Start with a phenylalanine. On one helix of this target, a large, greasy aromatic side chain sits on the surface a binder must cover, with charged residues close by. The target is a response regulatory domain-containing protein from Bacteria candidate phyla; in bacterial signalling, domains of this family typically act as switches controlled by phosphorylation. No experiment informs what follows: the structures are modelled, and every statement about binding is a computational prediction.

Target sequence: MTLDDTTAARSRGAGLVLIADDTFDTRELYAMYLTQHGFAVLTVTDGEAAVETAVESRPDVIVLDFSMPRVDGIVATRRIKEHAQTRHIPVIIFTAFPHQAAQHSALEAGAAVFLTKPCLPEDLEATVRRLLDRRKDGR

The binder is a minibinder of 63 residues, and it is changed step by step, always from the best version so far, which we call the working design.

Starting design: GSVRVSARPKGKYIRIRVEMDYEGLLVVEYIYRKEEQDPEKLRRLMERLRRLWEELLRELEAQ

This is the structural model for those sequences.
Amino acid sequence: MTLDDTTAARSRGAGLVLIADDTFDTRELYAMYLTQHGFAVLTVTDGEAAVETAVESRPDVIVLDFSMPRVDGIVATRRIKEHAQTRHIPVIIFTAFPHQAAQHSALEAGAAVFLTKPCLPEDLEATVRRLLDRRKDGR
Amino acid sequence: GSVRVSARPKGKYIRIRVEMDYEGLLVVEYIYRKEEQDPEKLRRLMERLRRLWEELLRELEAQ
């Protein structure tokens, strides 16, 4: 019996989504929903782990909470976009406390989308699928 | 259908893998820093994840 998950192209499903959020209930809600709808999901609890995991696992979409200790979502976004191996990966910034300065900072750092919590899991899924479709179009 | 939960260390992280066998294999990994998890805390987290995913599986099979 082989246990080698590196043949795990099958484990990406509809795509591999990385979620970085320091709140357990938030990670669970979206991970369970996305997995049930065909995605493979990785979760991490801070922005440094998000950057390192993005480099290692090369997800298709990254969802970052805005407010995380030490390395927040803006700094994590910038680092992802500065790294040659990950700069192409679309980043969604996902925050409970939106204001114009936060939205501006997120987009300036290179985020593709800025979403406000609470967000229906269906709406996050739709955003993820839209970003994946744009990548396939190659426009 | 079934749910499996396992944990493996990798570098400074512990990766908790949840596999749910429902019309194919569904996989989630929860990645935590090693220094944030002692064995008892890790065991409780894995059991919590098992219960949550088993509940989801029951809901899916009832449809």
């Amino acid at each position: 019996m082989t246990l080698d998950d590196t043949t795990a192209a099958r484990s990406r499903g509809a795509g591999l989504v990385l979620i970085a959020d320091d709140t357990f209930d938030t990670r669970e809600l979206y991970a369970m929903y996305l997995t049930q709808h065909g995605f493979a999901v990785l979760t991490v609890t801070d922005g440094e782990a998000a950057v390192e995991t993005a480099v290692e696992s090369r997800p298709d979409v990254i969802v970052l909470d805005f407010s995380m200790p030490r390395v927040d979502g803006i700094v994590a976004t910038r680092r992802i976009k500065e790294h040659a191996q990950t700069r192409h990966i679309p980043v969604i910034i996902f925050t409970a406390f939106p204001h114009q300065a936060a939205q501006h900072s997120a987009l300036e750092a290179g985020a593709a989308v800025f979403l406000t919590k609470p967000c229906l899991p269906e709406d996050l899924e739709a955003t993820v699928r839209r970003l994946l479709d744009r990548r396939k179009d190659g426009r | 259908g079934s749910v499996r939960v396992s944990a493996r260390p990798k570098g400074k992280y512990i990766r908790i893998r949840v596999e749910m066998d429902y019309e194919g294999l569904l996989v989630v990994e929860y990645i935590y820093r090693k220094e944030e998890q002692d064995p008892e805390k890790l065991r409780r987290l894995m059991e919590r994840l098992r219960r949550l995913w088993e509940e989801l599986l029951r809901e899916l099979e009832a449809q």

The phenylalanine is the target's Phe24. Its helix also offers Asp25, Arg27, Glu28, Ala31, Met32 and Thr35, and beside it runs a target strand, Val41 to Asp46. The binder answers with two elements. Its third strand, around residues 26 to 33, pairs with the target strand, and its helix, from about residue 45 to 60, lies against the target helix.

Step 1 combines Arg15Met, Ile31Val and Tyr32Ala. Predicted affinity decreases sharply, and the working design stays as it is. In that design, Arg15 forms a salt bridge with the target's Glu56, Ile31 pairs with Thr43 through its backbone and covers Val44, and Tyr32 lies against Arg27 and Thr45 while hydrogen bonding to Arg27. The variant has no reliable modelled placement, so its new contacts are unknown. Cutting Tyr32 to alanine removes an entire aromatic ring, a plausible part of the loss, but the three mutations are not separated.

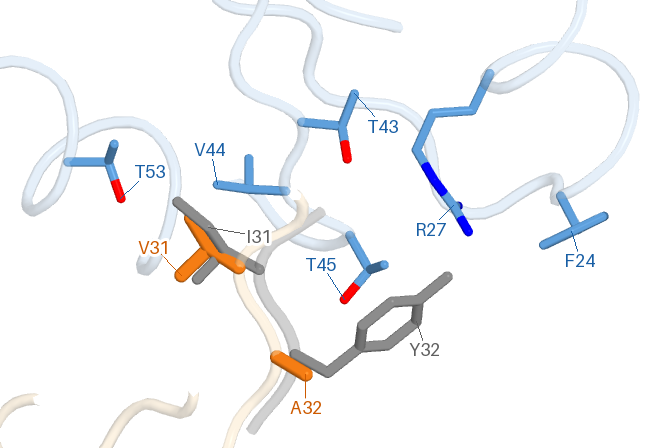
Binder mutations Ile31Val and Tyr32Ala near target residues Arg27, Thr43, Val44 and Thr45, with old side chains gray, new ones orange and target residues blue. The close-ups each come from a single predicted structure, whose polar contacts are dashed; some don't hold up in repeat predictions, and the text doesn't count them.

Step 2 brings Val28Ala together with Leu45Ile. Predicted binding is stronger, and both mutations enter the working design. Val28, on the third strand, rests on the target's Val41; Ala28 only grazes Val41 and Thr35. Leu45, at the start of the helix, covers Phe24, whereas Ile45 makes slight contact with it. Both contacts shrink, so the contacts do not explain the gain.

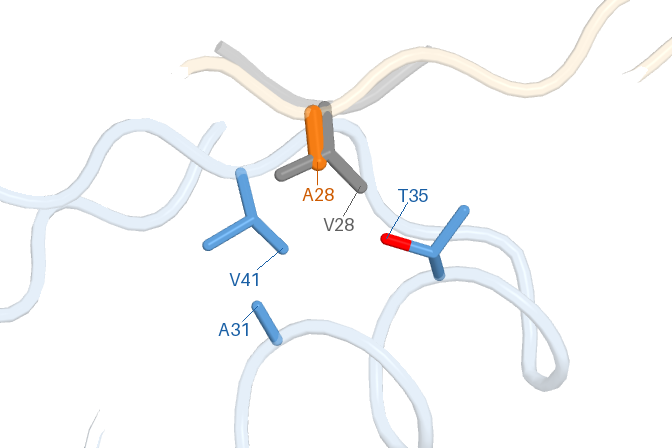
Binder mutation Val28Ala beside target residues Ala31, Thr35 and Val41.

Step 3 tries Ser6Thr and Trp53Phe. The pair is predicted to diminish binding greatly, and it is dropped. Residue 6 has no lasting contact with the target in either version. Trp53, mid-helix, covers the target's Ala31, Met32 and Thr35; Phe53 keeps Met32 and Thr35 but loses Ala31. A smaller ring may simply cover less, though that seems a thin explanation for so large a drop.

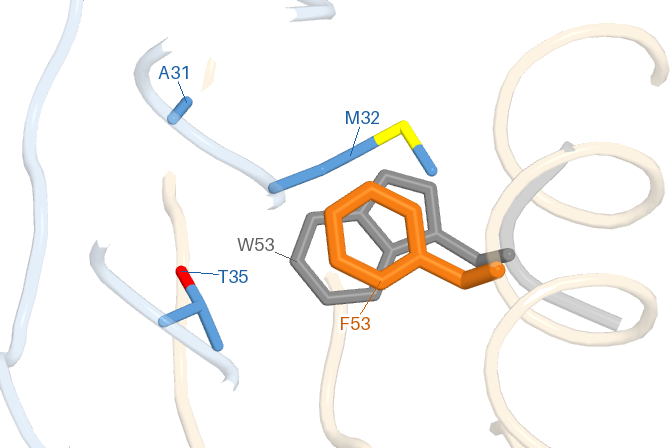
Binder mutation Trp53Phe against target residues Ala31, Met32 and Thr35.

Step 4 pairs Arg8Asp with Glu35Tyr. Predicted binding is much weaker, and the working design is kept. Arg8 has only marginal contact with the target's Met1 and Thr2, while Glu35, in the loop after the third strand, forms a salt bridge with the target's Arg70. No dependable pose emerges for the variant. Tyrosine has no negative charge to offer Arg70, which may contribute, but Arg8Asp changes at the same time.

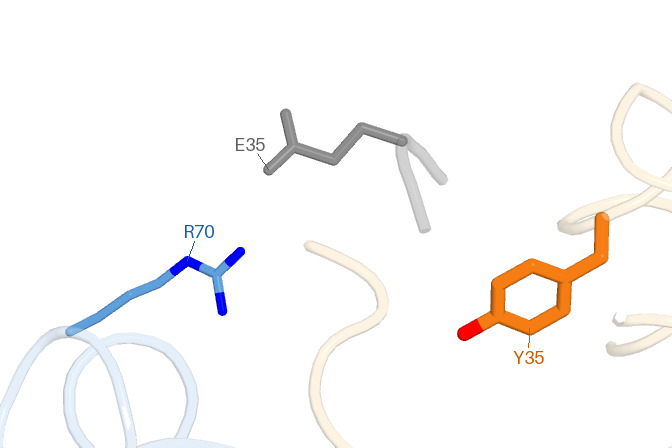
Binder mutation Glu35Tyr near target Arg70, with the variant laid onto the earlier design's pose.

Step 5 makes Glu29Ser and Arg33Tyr. Again there is a large predicted loss of affinity, and neither mutation is carried forward. Glu29 sits at the center of the strand pairing: its backbone bonds with the target's Val41 and Thr43, and its side chain lies over Leu42. Arg33 forms salt bridges with the target's Asp46 and Glu48. In the variant the binder takes up a different pose, where Ser29 touches Thr116 instead and Tyr33 has no stable partner. Losing the positive charge at 33 probably matters, though Glu29Ser may matter as well.

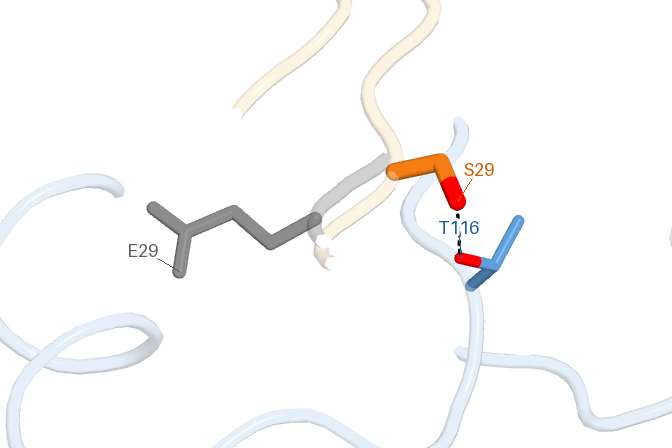
Binder mutation Glu29Ser near target Thr116, with the old binder laid onto the new pose.

Step 6 joins Ser6Lys and Glu36Ala. Predicted affinity falls heavily, so the working design does not change. Ser6 has no steady contact to lose, but Glu36, next to Glu35 in the loop, forms a salt bridge with the target's Arg70. The model finds no trustworthy placement for the variant. Alanine cannot replace that charge, one likely cost, with the effect of Lys6 unresolved.

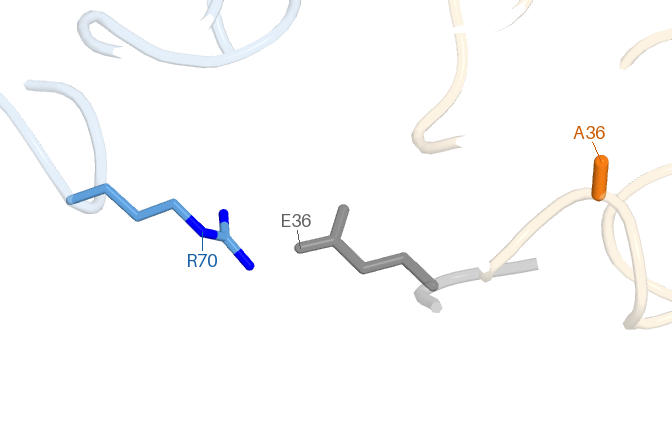
Binder mutation Glu36Ala near target Arg70, with the variant laid onto the earlier design's pose.

Step 7 introduces Tyr30Phe and Leu52Arg. This pair is predicted to boost binding, and both become part of the working design. Tyr30, on the third strand, covers the target's Ala31 and Thr43; Phe30 covers these and also Arg27 and Glu28. On the helix, Leu52 lies against Glu28 and Met32, and Arg52 keeps both contacts while adding a salt bridge with Glu28. A positive charge facing a negative one is a reasonable source of the gain, but Phe30 may share the credit.

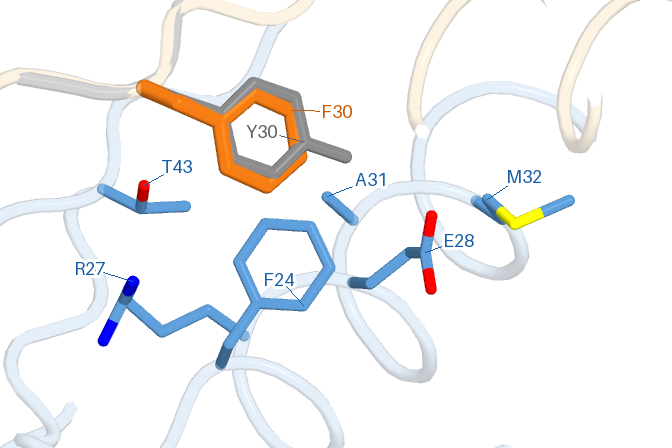
Binder mutation Tyr30Phe among target residues Arg27, Glu28, Ala31 and Thr43.

Step 8 combines Lys12Arg and Arg48Met. Predicted binding is weaker, and the working design stands. Lys12 bridges the target's Glu48 and Glu52, but Arg12 barely reaches them. Arg48 covers Phe24 and forms salt bridges with Asp25 and Glu28; Met48 keeps only the Phe24 contact. Elsewhere, Tyr32 no longer lies against the target's Arg27. Methionine is greasy but uncharged, so it plausibly leaves two target acids unanswered.

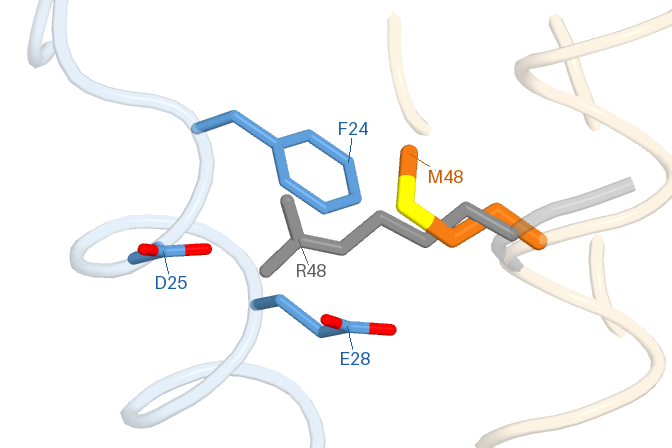
Binder mutation Arg48Met beside target residues Phe24, Asp25 and Glu28.

Step 9 sets Glu29Phe alongside Ile31Val. The predicted loss is large, and the mutations are discarded. The strand pairing nevertheless survives: residue 29 still bonds through its backbone with the target's Val41 and Thr43, and Val31 keeps Ile31's contacts with Thr43 and Val44. Phe29 even adds Asp5, Thr6 and Ala9 to its contact with Leu42. Arg17 gains a salt bridge with Asp5 as Arg15 loses its bridge with Glu56. More contact does not mean better predicted binding here, and the contacts do not account for the size of the drop.

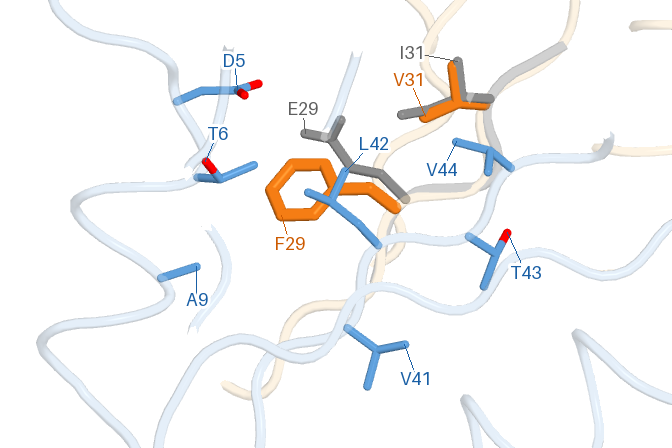
Binder mutations Glu29Phe and Ile31Val near target residues Asp5, Thr6, Ala9, Leu42, Thr43 and Val44.

Step 10 changes Leu26Arg, Gln37Met and Trp53Phe together. Predicted affinity increases, and all three join the working design. Leu26, at the beginning of the third strand, rests on the target's Thr35; Arg26 stays there and its side chain also hydrogen bonds to the backbone of Thr35 and Gln36. Residue 37 has no steady contact before or after. Phe53 again gives up Ala31 while holding Met32 and Thr35, so the earlier loss with this mutation is not a general verdict on it. Arginine's added polar reach at 26 may help, but the trio is not separated.

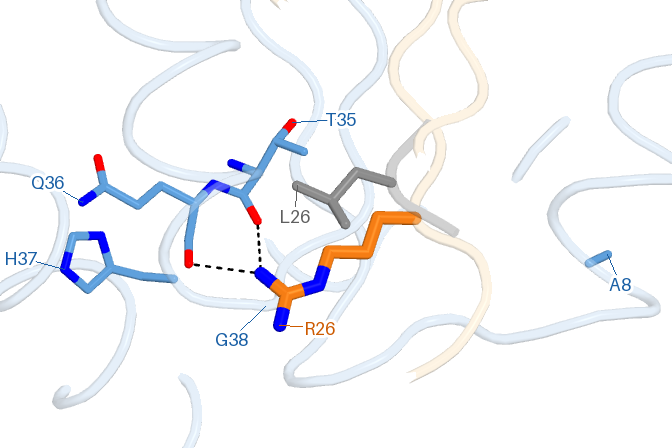
Binder mutation Leu26Arg near target residues Thr35 and Gln36.

Step 11 takes Lys12Phe with Arg48Trp. Predicted binding becomes weaker, and the working design remains. Phe12 has no stable contact in place of Lys12's bridges to the target's Glu48 and Glu52. Trp48 covers Phe24 and Glu28 and hydrogen bonds to Glu28, but the salt bridges with Asp25 and Glu28 are gone. Swapping two positive charges for neutral rings near target acids is a likely cost.

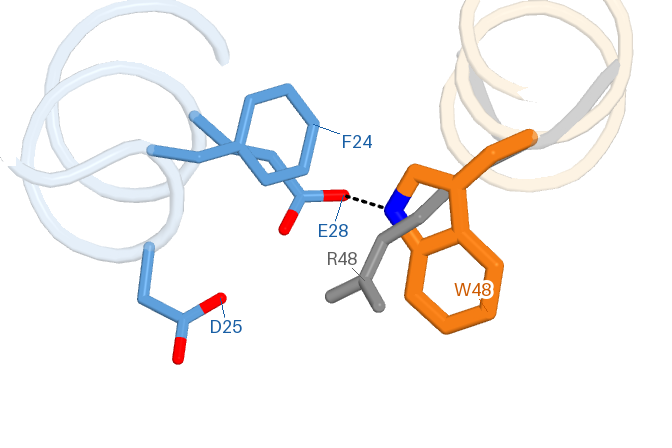
Binder mutation Arg48Trp against target residues Phe24, Asp25 and Glu28.

Step 12 makes three helix mutations, Ile45Asp, Leu49Ala and Arg52Trp. They are predicted to diminish binding severely, and none is kept. Asp45 and Ala49 both lose contact with the target's Phe24. Trp52 covers Phe24, Glu28 and Met32 but has no salt bridge with Glu28. Phe30 and Tyr32 also come away from Arg27. Less greasy cover over Phe24 from 45 and 49 is a plausible factor, though not an isolated one.

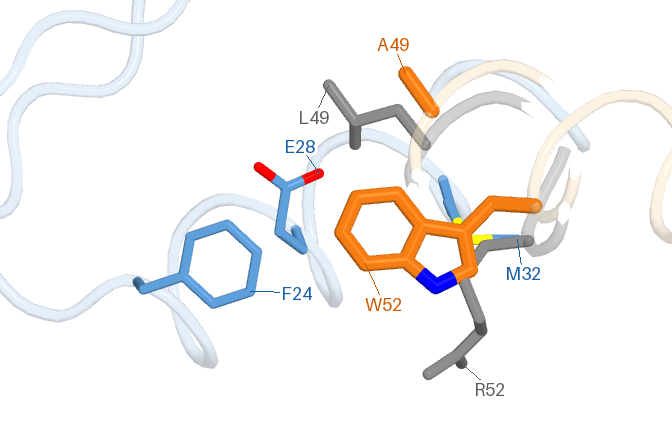
Binder mutations Arg52Trp and Leu49Ala near target residues Phe24, Glu28 and Met32.

Step 13 mutates three arginines: Arg15Gln, Arg26Glu and Arg48Asn. Predicted affinity drops steeply, leaving the working design in place. Arg15's marginal contact with the target's Leu42 disappears. Glu26 still touches Thr35 but loses the hydrogen bonds to the backbone of Thr35 and Gln36. Asn48 merely brushes Glu28, without Arg48's cover of Phe24 or its salt bridges. New contacts from Glu36 to Arg70 and from Leu60 to Gln36 do not compensate. Removing so much positive charge beside an acidic surface probably hurts.

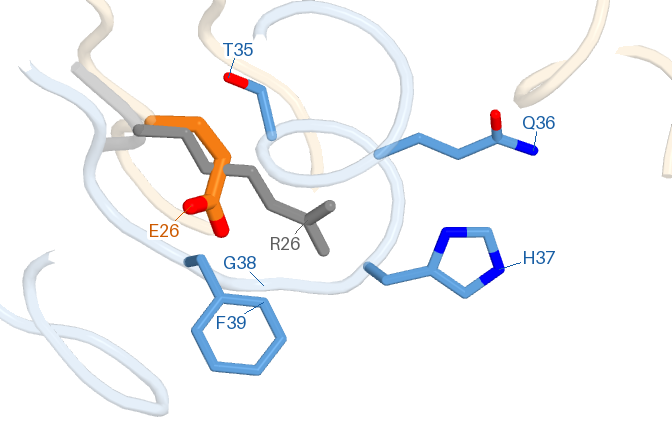
Binder mutation Arg26Glu near target residues Thr35 and Gln36.

Step 14 pairs Ala28Tyr with Arg52Leu. Predicted binding is far weaker, and the pair is rejected. Ala28 makes only light contact with the target's Thr35 and Val41, while Arg52 covers Glu28 and Met32 and bridges Glu28. The variant's pose is too uncertain to read. Tyrosine is much bulkier than alanine and may not fit at 28, but leucine also removes the charge at 52.

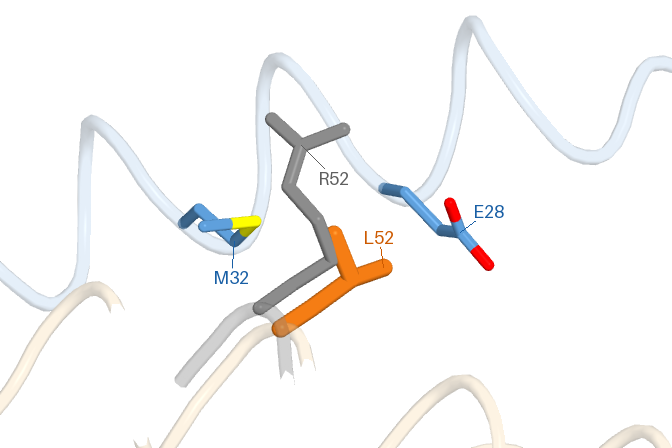
Binder mutation Arg52Leu beside target residues Glu28 and Met32.

Step 15 tests Glu36Asp and Arg52Phe. Predicted affinity decreases, and the working design is unchanged. Glu36 hydrogen bonds to the target's Thr45; Asp36 loses this and only skims Arg70. Phe52 still covers Glu28 and Met32, but the salt bridge with Glu28 is missing. The lost charge at 52 may explain part of the result, with the shorter acid at 36 as another candidate.

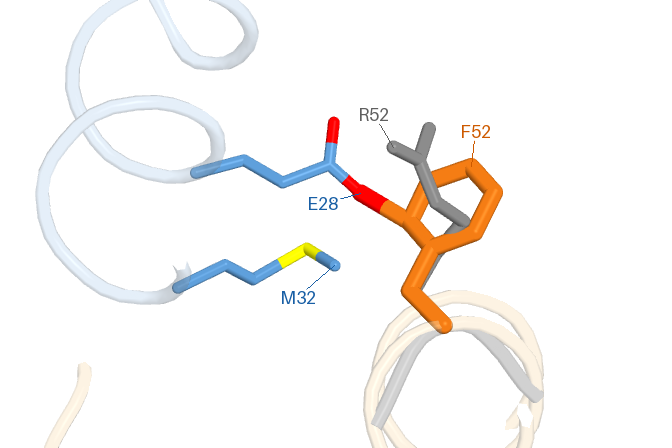
Binder mutation Arg52Phe beside target residues Glu28 and Met32.

Step 16 applies Arg8Tyr and Phe53Tyr. Predicted binding is essentially unchanged, and the working design is retained. Tyr8 loses a faint contact with the target's Met1. Tyr53 keeps Phe53's contacts with Met32 and Thr35 and adds a hydrogen bond to Thr35. The two rings are similar in size and shape, which fits the flat result.

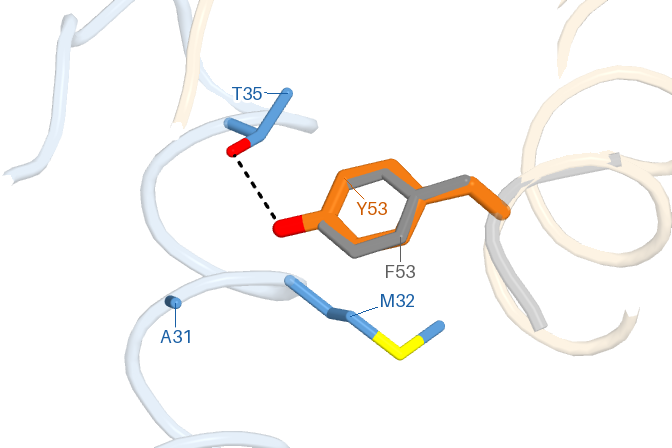
Binder mutation Phe53Tyr near target residues Met32 and Thr35.

Step 17 tries Lys10Arg, Leu25Ile and Arg33Lys. The prediction hardly moves, so the working design holds. Arg10 gains a salt bridge with the target's Glu56, and Ile25 keeps Leu25's slight touch on Ser11. Lys33 preserves the salt bridges with Asp46 and Glu48 but no longer lies against Arg70, and Glu35 loses its bridge to Arg70. Keeping the positive charge at 33 is consistent with the small effect.

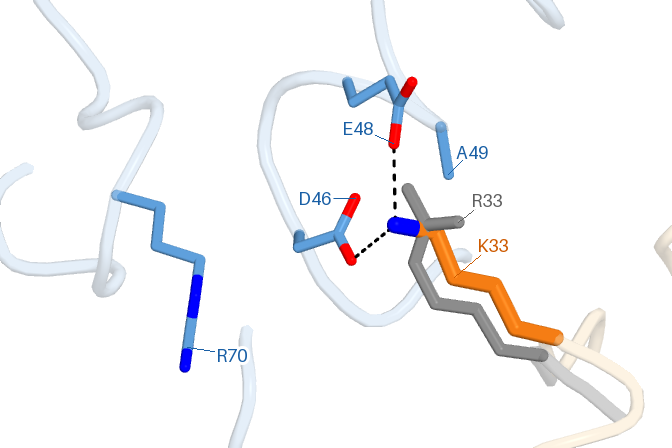
Binder mutation Arg33Lys near target residues Asp46, Glu48 and Arg70.

Step 18 joins Glu29Phe, Arg33Gln and Arg52Leu. Predicted binding is much weaker, and the working design is left alone. All three positions have clear roles: Glu29 in the strand pairing, Arg33 bridging the target's Asp46 and Glu48, and Arg52 bridging Glu28. The variant yields no credible pose. Two positive charges facing target acids are lost, a likely contributor, though Phe29 changes too.

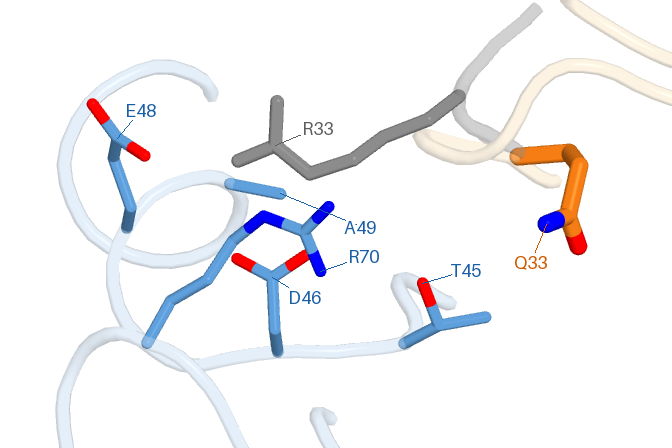
Binder mutation Arg33Gln near target residues Asp46, Glu48 and Arg70, with the variant laid onto the earlier design's pose.

The best design overall is therefore the one reached at step 10. It carries Leu26Arg, Val28Ala, Tyr30Phe, Gln37Met, Leu45Ile, Leu52Arg and Trp53Phe, and its predicted binding is far stronger than the starting design's.

Final design: GSVRVSARPKGKYIRIRVEMDYEGLRVAEFIYRKEEMDPEKLRRIMERLRRRFEELLRELEAQ

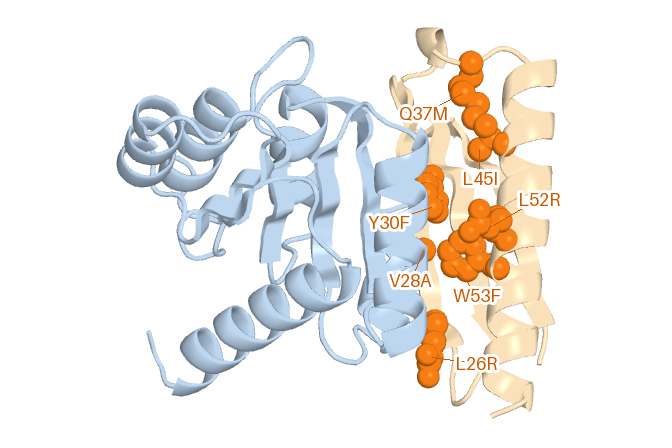
The whole final complex, with the target pale blue, the binder pale orange and the side chains that differ from the start shown as orange spheres.

What does this target want from a binder? The predictions favor a strand that pairs with Val41 and Thr43, with Glu29 and Ile31 left as they are: every set that changes either one loses heavily, though never in isolation. They favor positive charge facing the target's acids: Lys12 toward Glu48 and Glu52, Arg33 toward Asp46 and Glu48, Arg48 toward Asp25 and Glu28, and Arg52 toward Glu28. Lysine seems acceptable at 33, but the set with arginine at 12 loses, so charge alone may not be enough there. Arginine at 26 appears in a winning set and glutamate in a losing one.

Against Phe24, the predictions favor greasy side chains at 45 and 49, and against Met32 and Thr35 an aromatic at 53, where phenylalanine and tyrosine look interchangeable in the final setting. Position 28 seems to prefer a small residue, and the acids at 35 and 36 suit the side near Arg70 and Thr45. The things to avoid are neutral replacements for the bridging arginines, an acid at 45 and bulk at 28. Since most mutations came in groups, treat each of these as a lead to test alone.